# Tuning a minibinder against RNA pyrophosphohydrolase

The target is RNA pyrophosphohydrolase: MIDTDGYRPNVGIIICNKLGQVLWAKRYGQHSWQFPQGGIKSGETPEQAMYRELYEEVGLKADHVKILASTRYWLRYKLPKRLIRWDSPEPICIGQKQRWFLLQLIADDEQITFDACGHPEFDDWRWVTYWYPVRQVVQFKCEVYRKALKEFSTPTFALMKSNSEKKREKRYRRTPNYKKNT

The starting binder is: DENEEIVEILMEYLPDMKEILKDFDDEEAEELIEEIEEIIEEIERSRDNPEKAIDLFLKGHDKFAKFLVKKEQ

Computed backbone of the complex, before any changes:
């Protein structure tokens, strides 16, 4: 599935709520956090891959979310040289190309689970403020995150503004602390 | 209550935007940091007015987003 330029096709998933926060997930057994993401299998459309990864990684089904936007084009990042596998029987992979999806969570937060497929990718999650991930993600993904979040900011904040005019039940119970550790 | 929560969340967004701008080391980024700092102060003086806080945030965010597009070129 690696293309002629050396990129593996992939999807990225940004899940937001009505307060403009985004779901940030901790990799299983690691200290690193990221957005859900996964490879596109042979014969899948990007949307099909997105729904499969959504279920496998965060336990959410199609009726738990609403698609607000997608990038409709590839965002590419290169792997650091130390992560390139030169001894694989596959073509050399130099990076990934990603289609991104913005989803609104429309089910209760309790629907998020990591054990849907027996091989969890994540072991914790939290709502974070919209731009927080750009500062926290591993450096070689930062530009892709910035571009996706920039494109999706208009629909996300339009949703936030629309809902701020009504009394709203709290959809999230924790807000990450963005102040420096002291 | 939800209005007060929204203002607090907006006040958390603004520092993240400032930290992103600090990576660019140019005059336009510095000017925008200063504008964001002024927005923070104005929102602090009017925390009981969430509609004003949202409008101020969105104006600052629009300039921030335009800056990022310019830097991608």
């Amino acid at each position: 599935m690696i293309d002629t330029d050396g990129y593996r096709p992939n999807v990225g998933i940004i899940i937001c709520n009505k307060l403009g926060q985004v779901l940030w997930a901790k990799r299983y057994g690691q200290h690193s956090w990221q957005f859900p993401q996964g490879g596109i299998k042979s014969g899948e459309t990007p949307e099909q891959a997105m729904y499969r990864e959504l279920y496998e990684e965060v336990g959410l089904k199609a009726d738990h979310v609403k698609i607000l936007a997608s990038t409709r084009y590839w965002l590419r990042y290169k792997l650091p040289k130390r992560l390139i596998r030169w001894d694989s029987p596959e073509p050399i992979c130099i990076g990934q190309k990603q289609r991104w999806f913005l989803l609104q969570l429309i089910a209760d937060d309790e629907q998020i689970t990591f054990d849907a497929c027996g091989h969890p990718e994540f072991d914790d999650w939290r709502w974070v403020t919209y731009w927080y991930p750009v500062r926290q993600v591993v450096q070689f993904k930062c530009e892709v995150y910035r571009k996706a979040l920039k494109e999706f900011s208009t629909p996300t904040f339009a949703l936030m503004k629309s809902n701020s005019e009504k009394k709203r039940e709290k959809r999230y119970r924790r807000t990450p602390n963005y102040k420096k550790n002291t | 209550d939800e209005n007060e929560e929204i203002v607090e969340i907006l006040m958390e967004y603004l520092p993240d935007m400032k930290e992103i701008l600090k990576d660019f080391d140019d005059e336009e980024a510095e000017e925008l940091i200063e504008e964001i700092e002024e927005i923070i102060e104005e929102i602090e003086r009017s925390r009981d007015n969430p509609e004003k806080a949202i409008d101020l945030f969105l104006k600052g965010h629009d300039k921030f987003a335009k800056f990022l597009v310019k830097k991608e070129q």

Every structure and outcome here is computed, and none is measured in an assay.

## The binder's first and third helices

What happens when the binder takes Asp16→Lys in helix 1 and Asp55→Ser in helix 3?

Prediction: The mutant is predicted to be damaging. Neither it nor the parent sequence, here the starting binder, has a reliable modelled position on the target, so contacts cannot explain the result. The pair removes two negative charges and adds a positive one, which may suit a target rich in lysine and arginine poorly. Both aspartates stay.

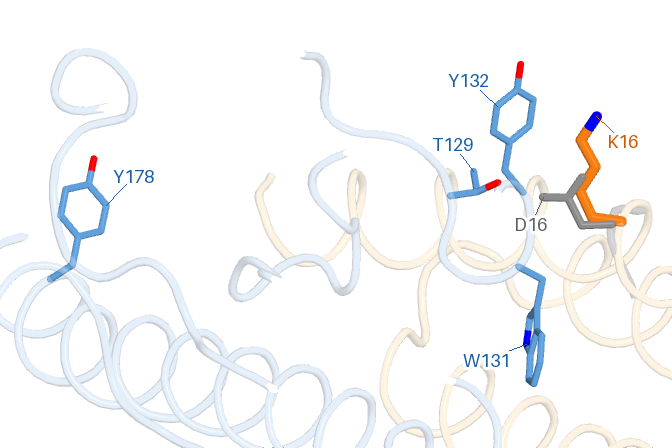
Asp16→Lys is shown with target Thr129, Trp131, Tyr132 and Tyr178, with the old side chain gray, the new one orange and the target's residues blue. Here and below, any dashes link polar atoms that lie close in one sampled model; the text counts only contacts that most of the models share.

How does the binder fare with Ile6→Leu in helix 1 and Phe64→Ala in helix 3?

Prediction: Together these changes are predicted to be damaging. The first reshapes a hydrophobic side chain and the second removes an aromatic ring. With the binder's placement still uncertain, neither can be singled out, and both are dropped.

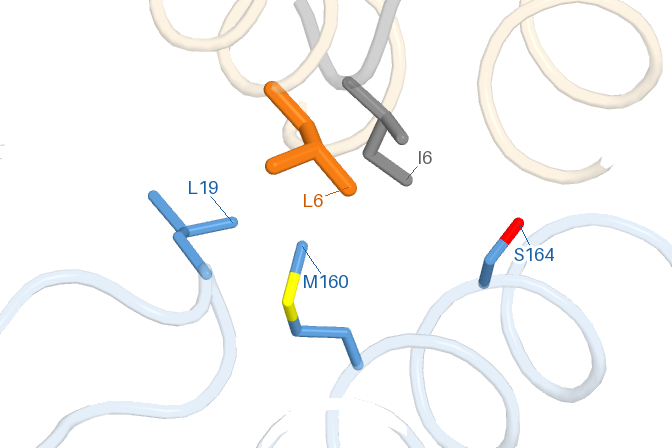
Ile6→Leu is shown with target Leu19, Met160 and Ser164.

Does Glu2→Gln, at the start of helix 1, make a difference?

Prediction: It is predicted to be tolerated, with no real gain. Glutamine keeps the length of glutamate without its charge, and the binder's position remains unresolved. The parent sequence stays as it is.

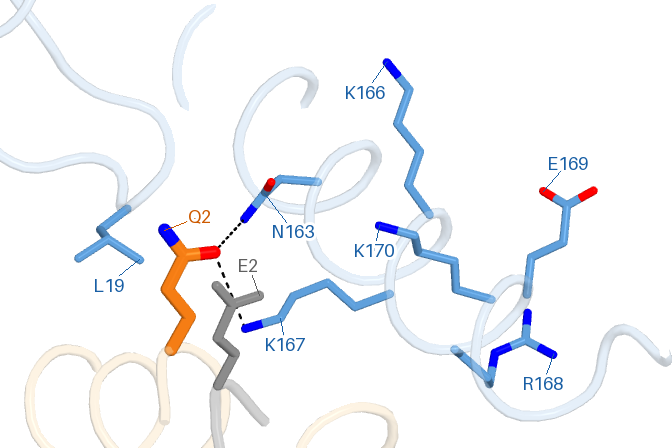
Glu2→Gln is shown with target residues including Leu19, Asn163 and Lys167.

What about Glu5→Asp, a turn further along?

Prediction: This change is also predicted to be tolerated. It keeps the charge and shortens the side chain by one carbon, but yields no dependable contacts to interpret. Glu5 is retained.

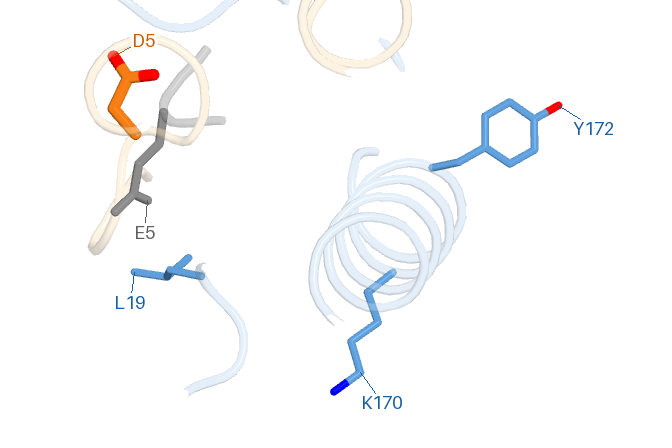
Glu5→Asp is shown with target Leu19, Lys170 and Tyr172.

What follows from combining Glu2→Asp and Ile20→Trp in helix 1 with His61→Met in helix 3?

Prediction: The triple mutant is predicted to be damaging. It shortens an acid, introduces a bulky ring and replaces a polar ring with a flexible hydrophobic chain. There is no trustworthy arrangement of the complex to show which matters, and none of the changes is kept.

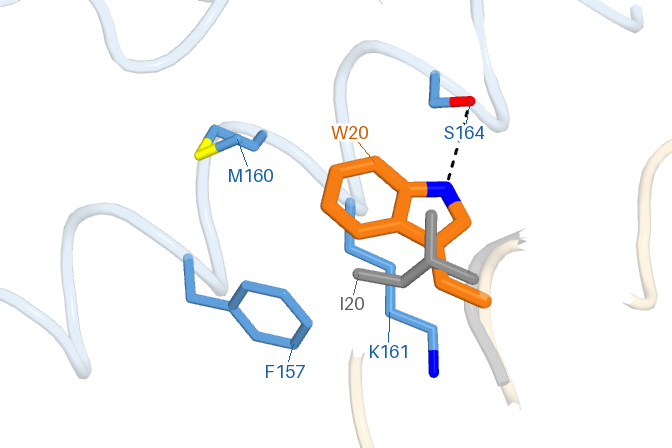
Ile20→Trp is shown with target Phe157, Met160, Lys161 and Ser164, with the old binder laid onto the new pose.

How does Glu2→Asn compare with the parent sequence?

Prediction: The change is predicted to be tolerated and essentially neutral. Binder Asn2 rests against target Lys167, whereas the glutamate has no reliable placement, yet that contact brings no advantage. Since both amides fare like the acid, charge here appears to matter little at this stage. Glu2 stays.

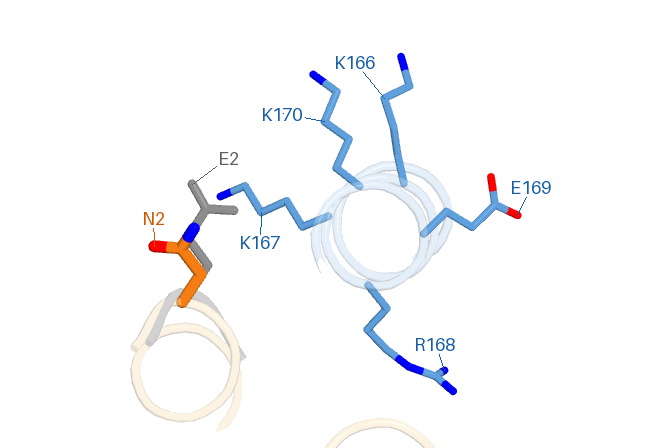
Glu2→Asn is shown with target Lys166 through Lys170.

## Helix 3 and the target's helical surface

What does Glu51→Leu do near the start of the binder's helix 3?

Prediction: It is predicted to be advantageous. Where the parent sequence has no settled position, the mutant lays Leu51 against target Ser164, Glu165 and Arg168. Long charged side chains have hydrocarbon stems on which a leucine can rest, and removing the glutamate may also avoid repulsion from target Glu165. Leu51 joins the parent sequence.

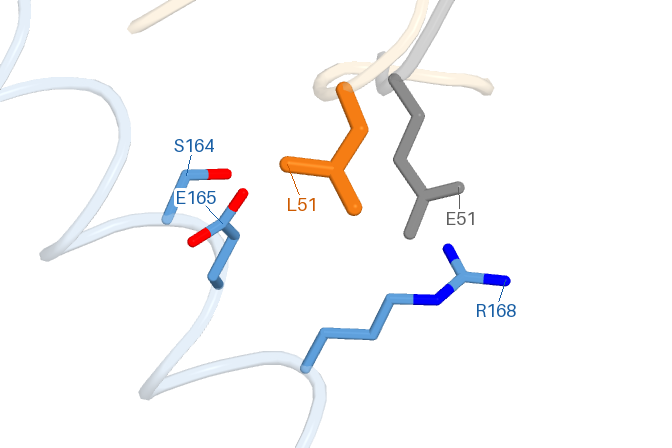
Glu51→Leu is shown with target Ser164, Glu165 and Arg168.

What is the effect of Val69→Asp, toward the other end of that helix?

Prediction: This mutant is predicted to be strongly advantageous. Binder Val69 only leans on target Lys150, while aspartate keeps that contact and adds a salt bridge, a pairing of opposite charges.

Other contacts appear too. Binder Asp16 gains a hydrogen bond to the backbone of target Tyr132, and binder Ile54 and Phe57 meet target Met160. One well-placed charge pair may therefore help seat the whole binder. Asp69 is carried forward.

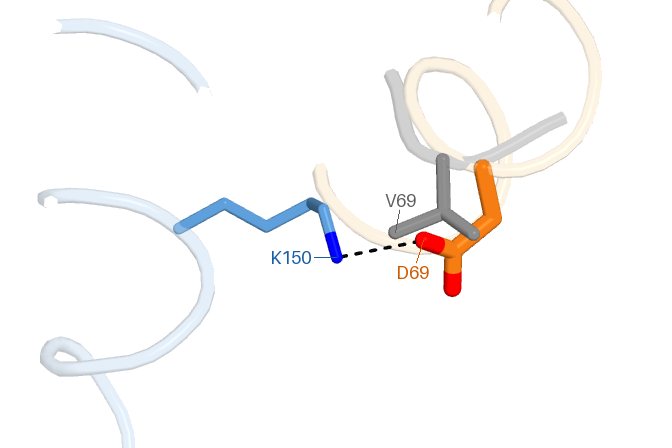
Val69→Asp is shown with target Lys150.

How do Glu19→Gly in helix 1 and Glu72→Asp in helix 3 work together?

Prediction: The pair is predicted to be advantageous. Binder Glu19 lies against target Arg135, and its replacement, glycine, makes a hydrogen bond to that arginine through its own backbone. Binder Asp72 preserves the glutamate's contact with target Lys147 and adds a salt bridge to target Arg146, perhaps because the shorter chain positions the charge better. Either change could account for the gain, and both enter the parent sequence.

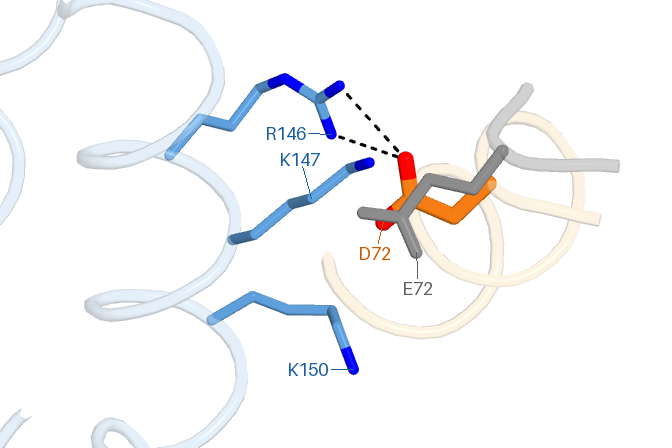
Glu72→Asp is shown with target Arg146, Lys147 and Lys150.

What happens with Leu68→Arg, also in helix 3?

Prediction: The change is predicted to be severely damaging. Binder Leu68 nestles against target Trp131, Arg146 and Lys150. Arginine keeps only the Arg146 contact and brings its own positive charge close to that residue. Further away, binder Phe57 loses target Met160. Repulsion and lost hydrophobic packing are the likely causes, and Leu68 stays.

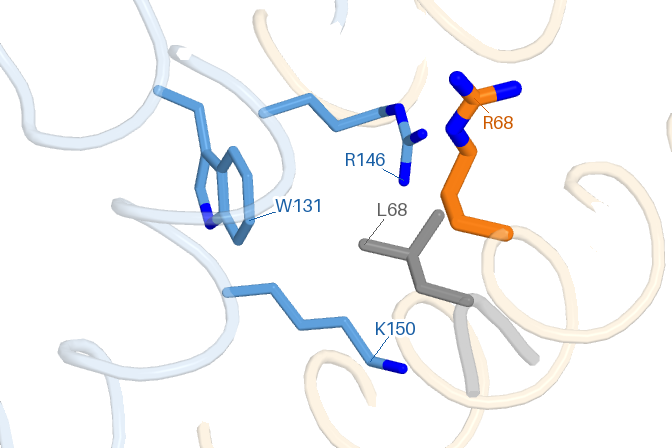
Leu68→Arg is shown with target Trp131, Arg146 and Lys150.

## Around the target's Trp131

What comes of Met17→Ala in the binder's helix 1?

Prediction: It is predicted to be damaging. Binder Met17 lies against target Trp131, while alanine makes no lasting contact with the target. A salt bridge appears between binder Asp72 and target Lys150 but does not make up the difference. The tryptophan's broad ring seems to need a hydrophobic partner long enough to reach it, so Met17 remains.

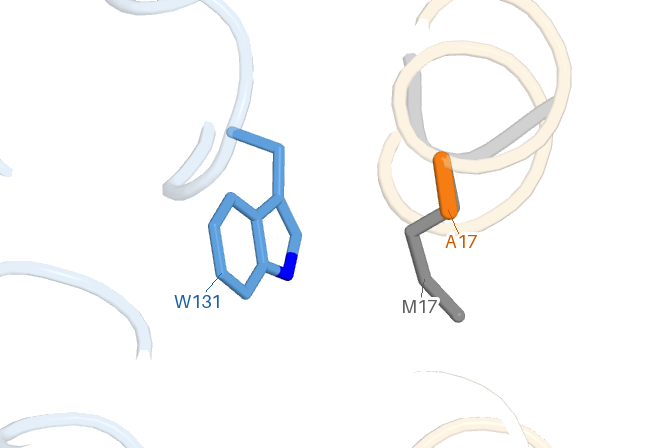
Met17→Ala is shown with target Trp131.

How does a mutant fare with Tyr13→Thr and Lys18→Met in helix 1, plus Glu31→Lys in helix 2?

Prediction: The combination is predicted to be advantageous. Binder Tyr13 makes hydrogen bonds to the backbone of target Leu19, Gly20 and Gln21, and touches target Thr129, Tyr130 and Phe157. The smaller threonine trades all this for a hydrogen bond to the backbone of target Trp131. Binder positions 18 and 31 have no consistent target contact before or after.

Elsewhere, binder Asn3 now touches target Ser164 and bonds to its backbone, while binder Ile54 loses target Lys161 and binder Phe57 loses target Met160. A smaller residue at position 13 may let helix 1 settle differently, but no change is tested alone. All three pass into the parent sequence.

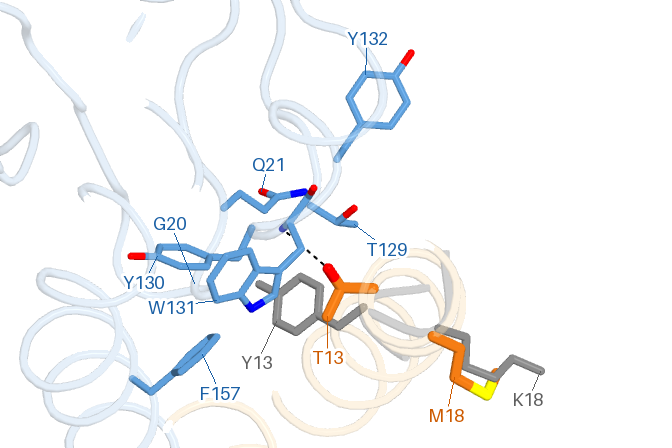
Tyr13→Thr and Lys18→Met are shown with target residues including Gln21, Tyr130, Trp131 and Phe157.

What results from His61→Ile together with Leu68→Tyr, both in helix 3?

Prediction: This mutant is predicted to be highly damaging. Binder His61 forms a hydrogen bond with target Trp131 and sits against both it and target Phe157. Isoleucine cannot make that bond and touches only Phe157. Tyr68 contacts target Arg146 and Lys150, as the leucine does in this parent sequence.

Three other contacts also disappear: binder Asp16 with target Tyr132, binder Ile54 with target Met160, and binder Asp69 with target Lys150. Losing the histidine's hold on Trp131 is a plausible cause, but the larger tyrosine could also shift the helix. Neither change is adopted.

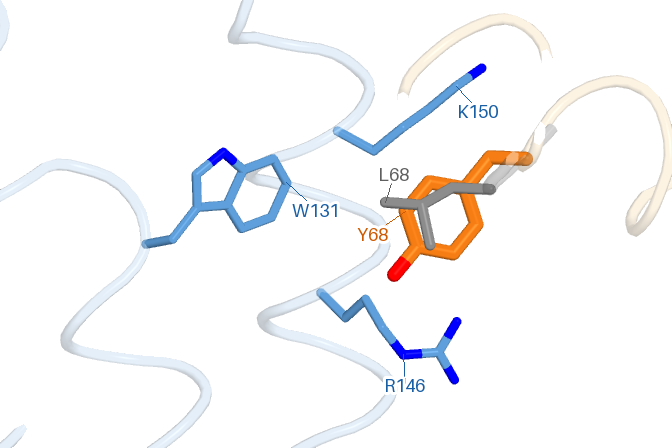
Leu68→Tyr is shown with target Trp131, Arg146 and Lys150.

## The edges of helix 1

What do Asn3→Ser and Gly19→Gln do at opposite ends of the binder's helix 1?

Prediction: They are predicted to be tolerated, with little net effect. Serine gives up the contact and backbone hydrogen bond that binder Asn3 makes with target Ser164. Glutamine rests on target Arg135, which binder Gly19 now only grazes. Binder Asp16 also loses its contact and hydrogen bond with target Tyr132. The gain and losses may cancel, or each may be minor. The parent sequence is unchanged.

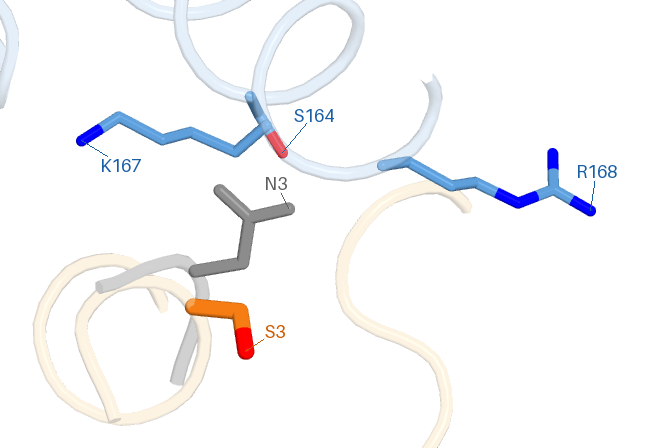
Asn3→Ser is shown with target Ser164, Lys167 and Arg168.

How does Asn3→Asp fare on its own?

Prediction: It too is predicted to be tolerated. Binder Asp3 exchanges the asparagine's interactions with target Ser164 for salt bridges to target Arg168 and Arg171. Binder Glu5 reaches target Leu19 and binder Asp72 pairs with target Lys150, while binder Leu51 loses target Ser164. New salt bridges thus need not help, possibly because water competes for charges at an interface's edge. Asn3 is kept.

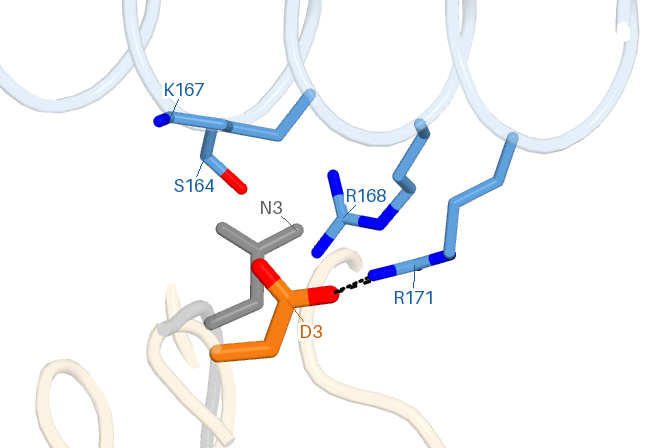
Asn3→Asp is shown with target Ser164, Lys167, Arg168 and Arg171.

And what of the neighbouring change, Glu4→Asn?

Prediction: The mutant is predicted to be tolerated, without improvement. Neither side chain holds a contact with the target, which probably explains why removing the charge matters so little. Binder Ile20 picks up a contact with target Arg135, to no clear benefit. Glu4 stays.

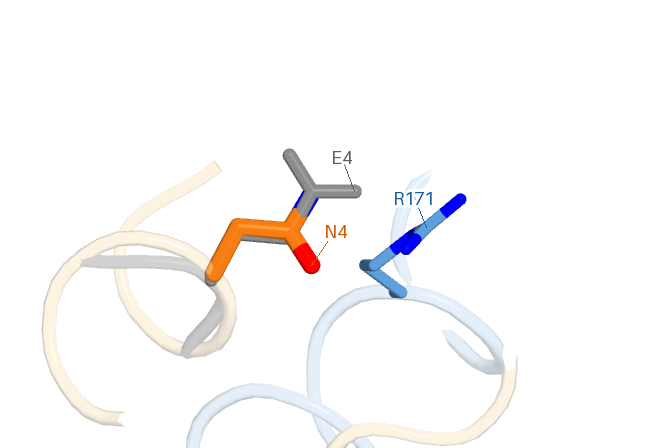
Glu4→Asn is shown with target Arg171.

## What this target wants from a binder

The best design overall is: DENEEIVEILMETLPDMMGILKDFDDEEAEKLIEEIEEIIEEIERSRDNPLKAIDLFLKGHDKFAKFLDKKDQ

It carries Tyr13→Thr, Lys18→Met, Glu19→Gly, Glu31→Lys, Glu51→Leu, Val69→Asp and Glu72→Asp. It is predicted to be far better than the starting binder, with a confidently modelled interface formed by helices 1 and 3.

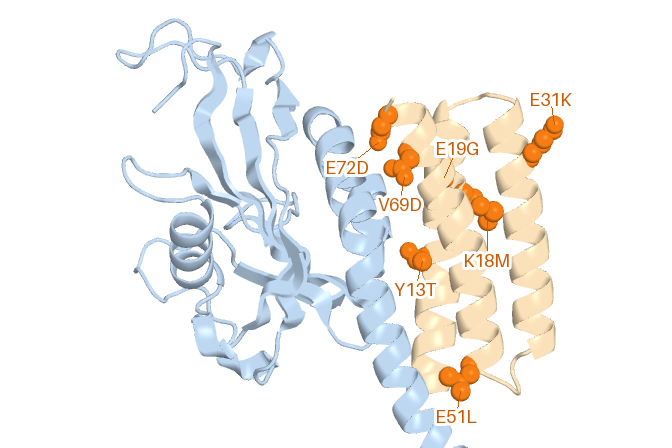
The final complex is shown with the target pale blue, the binder pale orange and the side chains that differ from the start as orange spheres.

The predictions favor hydrophobic cover for target Trp131, supplied by binder Met17, Ile20 and Phe64, with hydrogen bonds from binder His61 and Thr13. Of these, only Met17 is tested alone. The hydrophobic contact continues as binder Ile6, Leu10, Ile54, Phe57 and Leu58 cover target Phe157 and Met160, and binder Leu51 meets target Ser164 and Arg168.

Around that centre, the predictions favor acids facing the target's positive charges. The clearest case is binder Asp69 with target Lys150. Binder Asp72, Asp16 and Asp55 likewise pair with target Arg146, Arg135 and Lys161, respectively. Binder position 68, beside target Arg146 and Lys150, does best with leucine among the residues tried.

The predictions argue against a positive charge at binder position 68, against trimming Met17 to alanine, and against replacing His61 and Leu68 together with isoleucine and tyrosine. Binder positions 2 to 5 accept the polar changes tried singly, but gain nothing from them.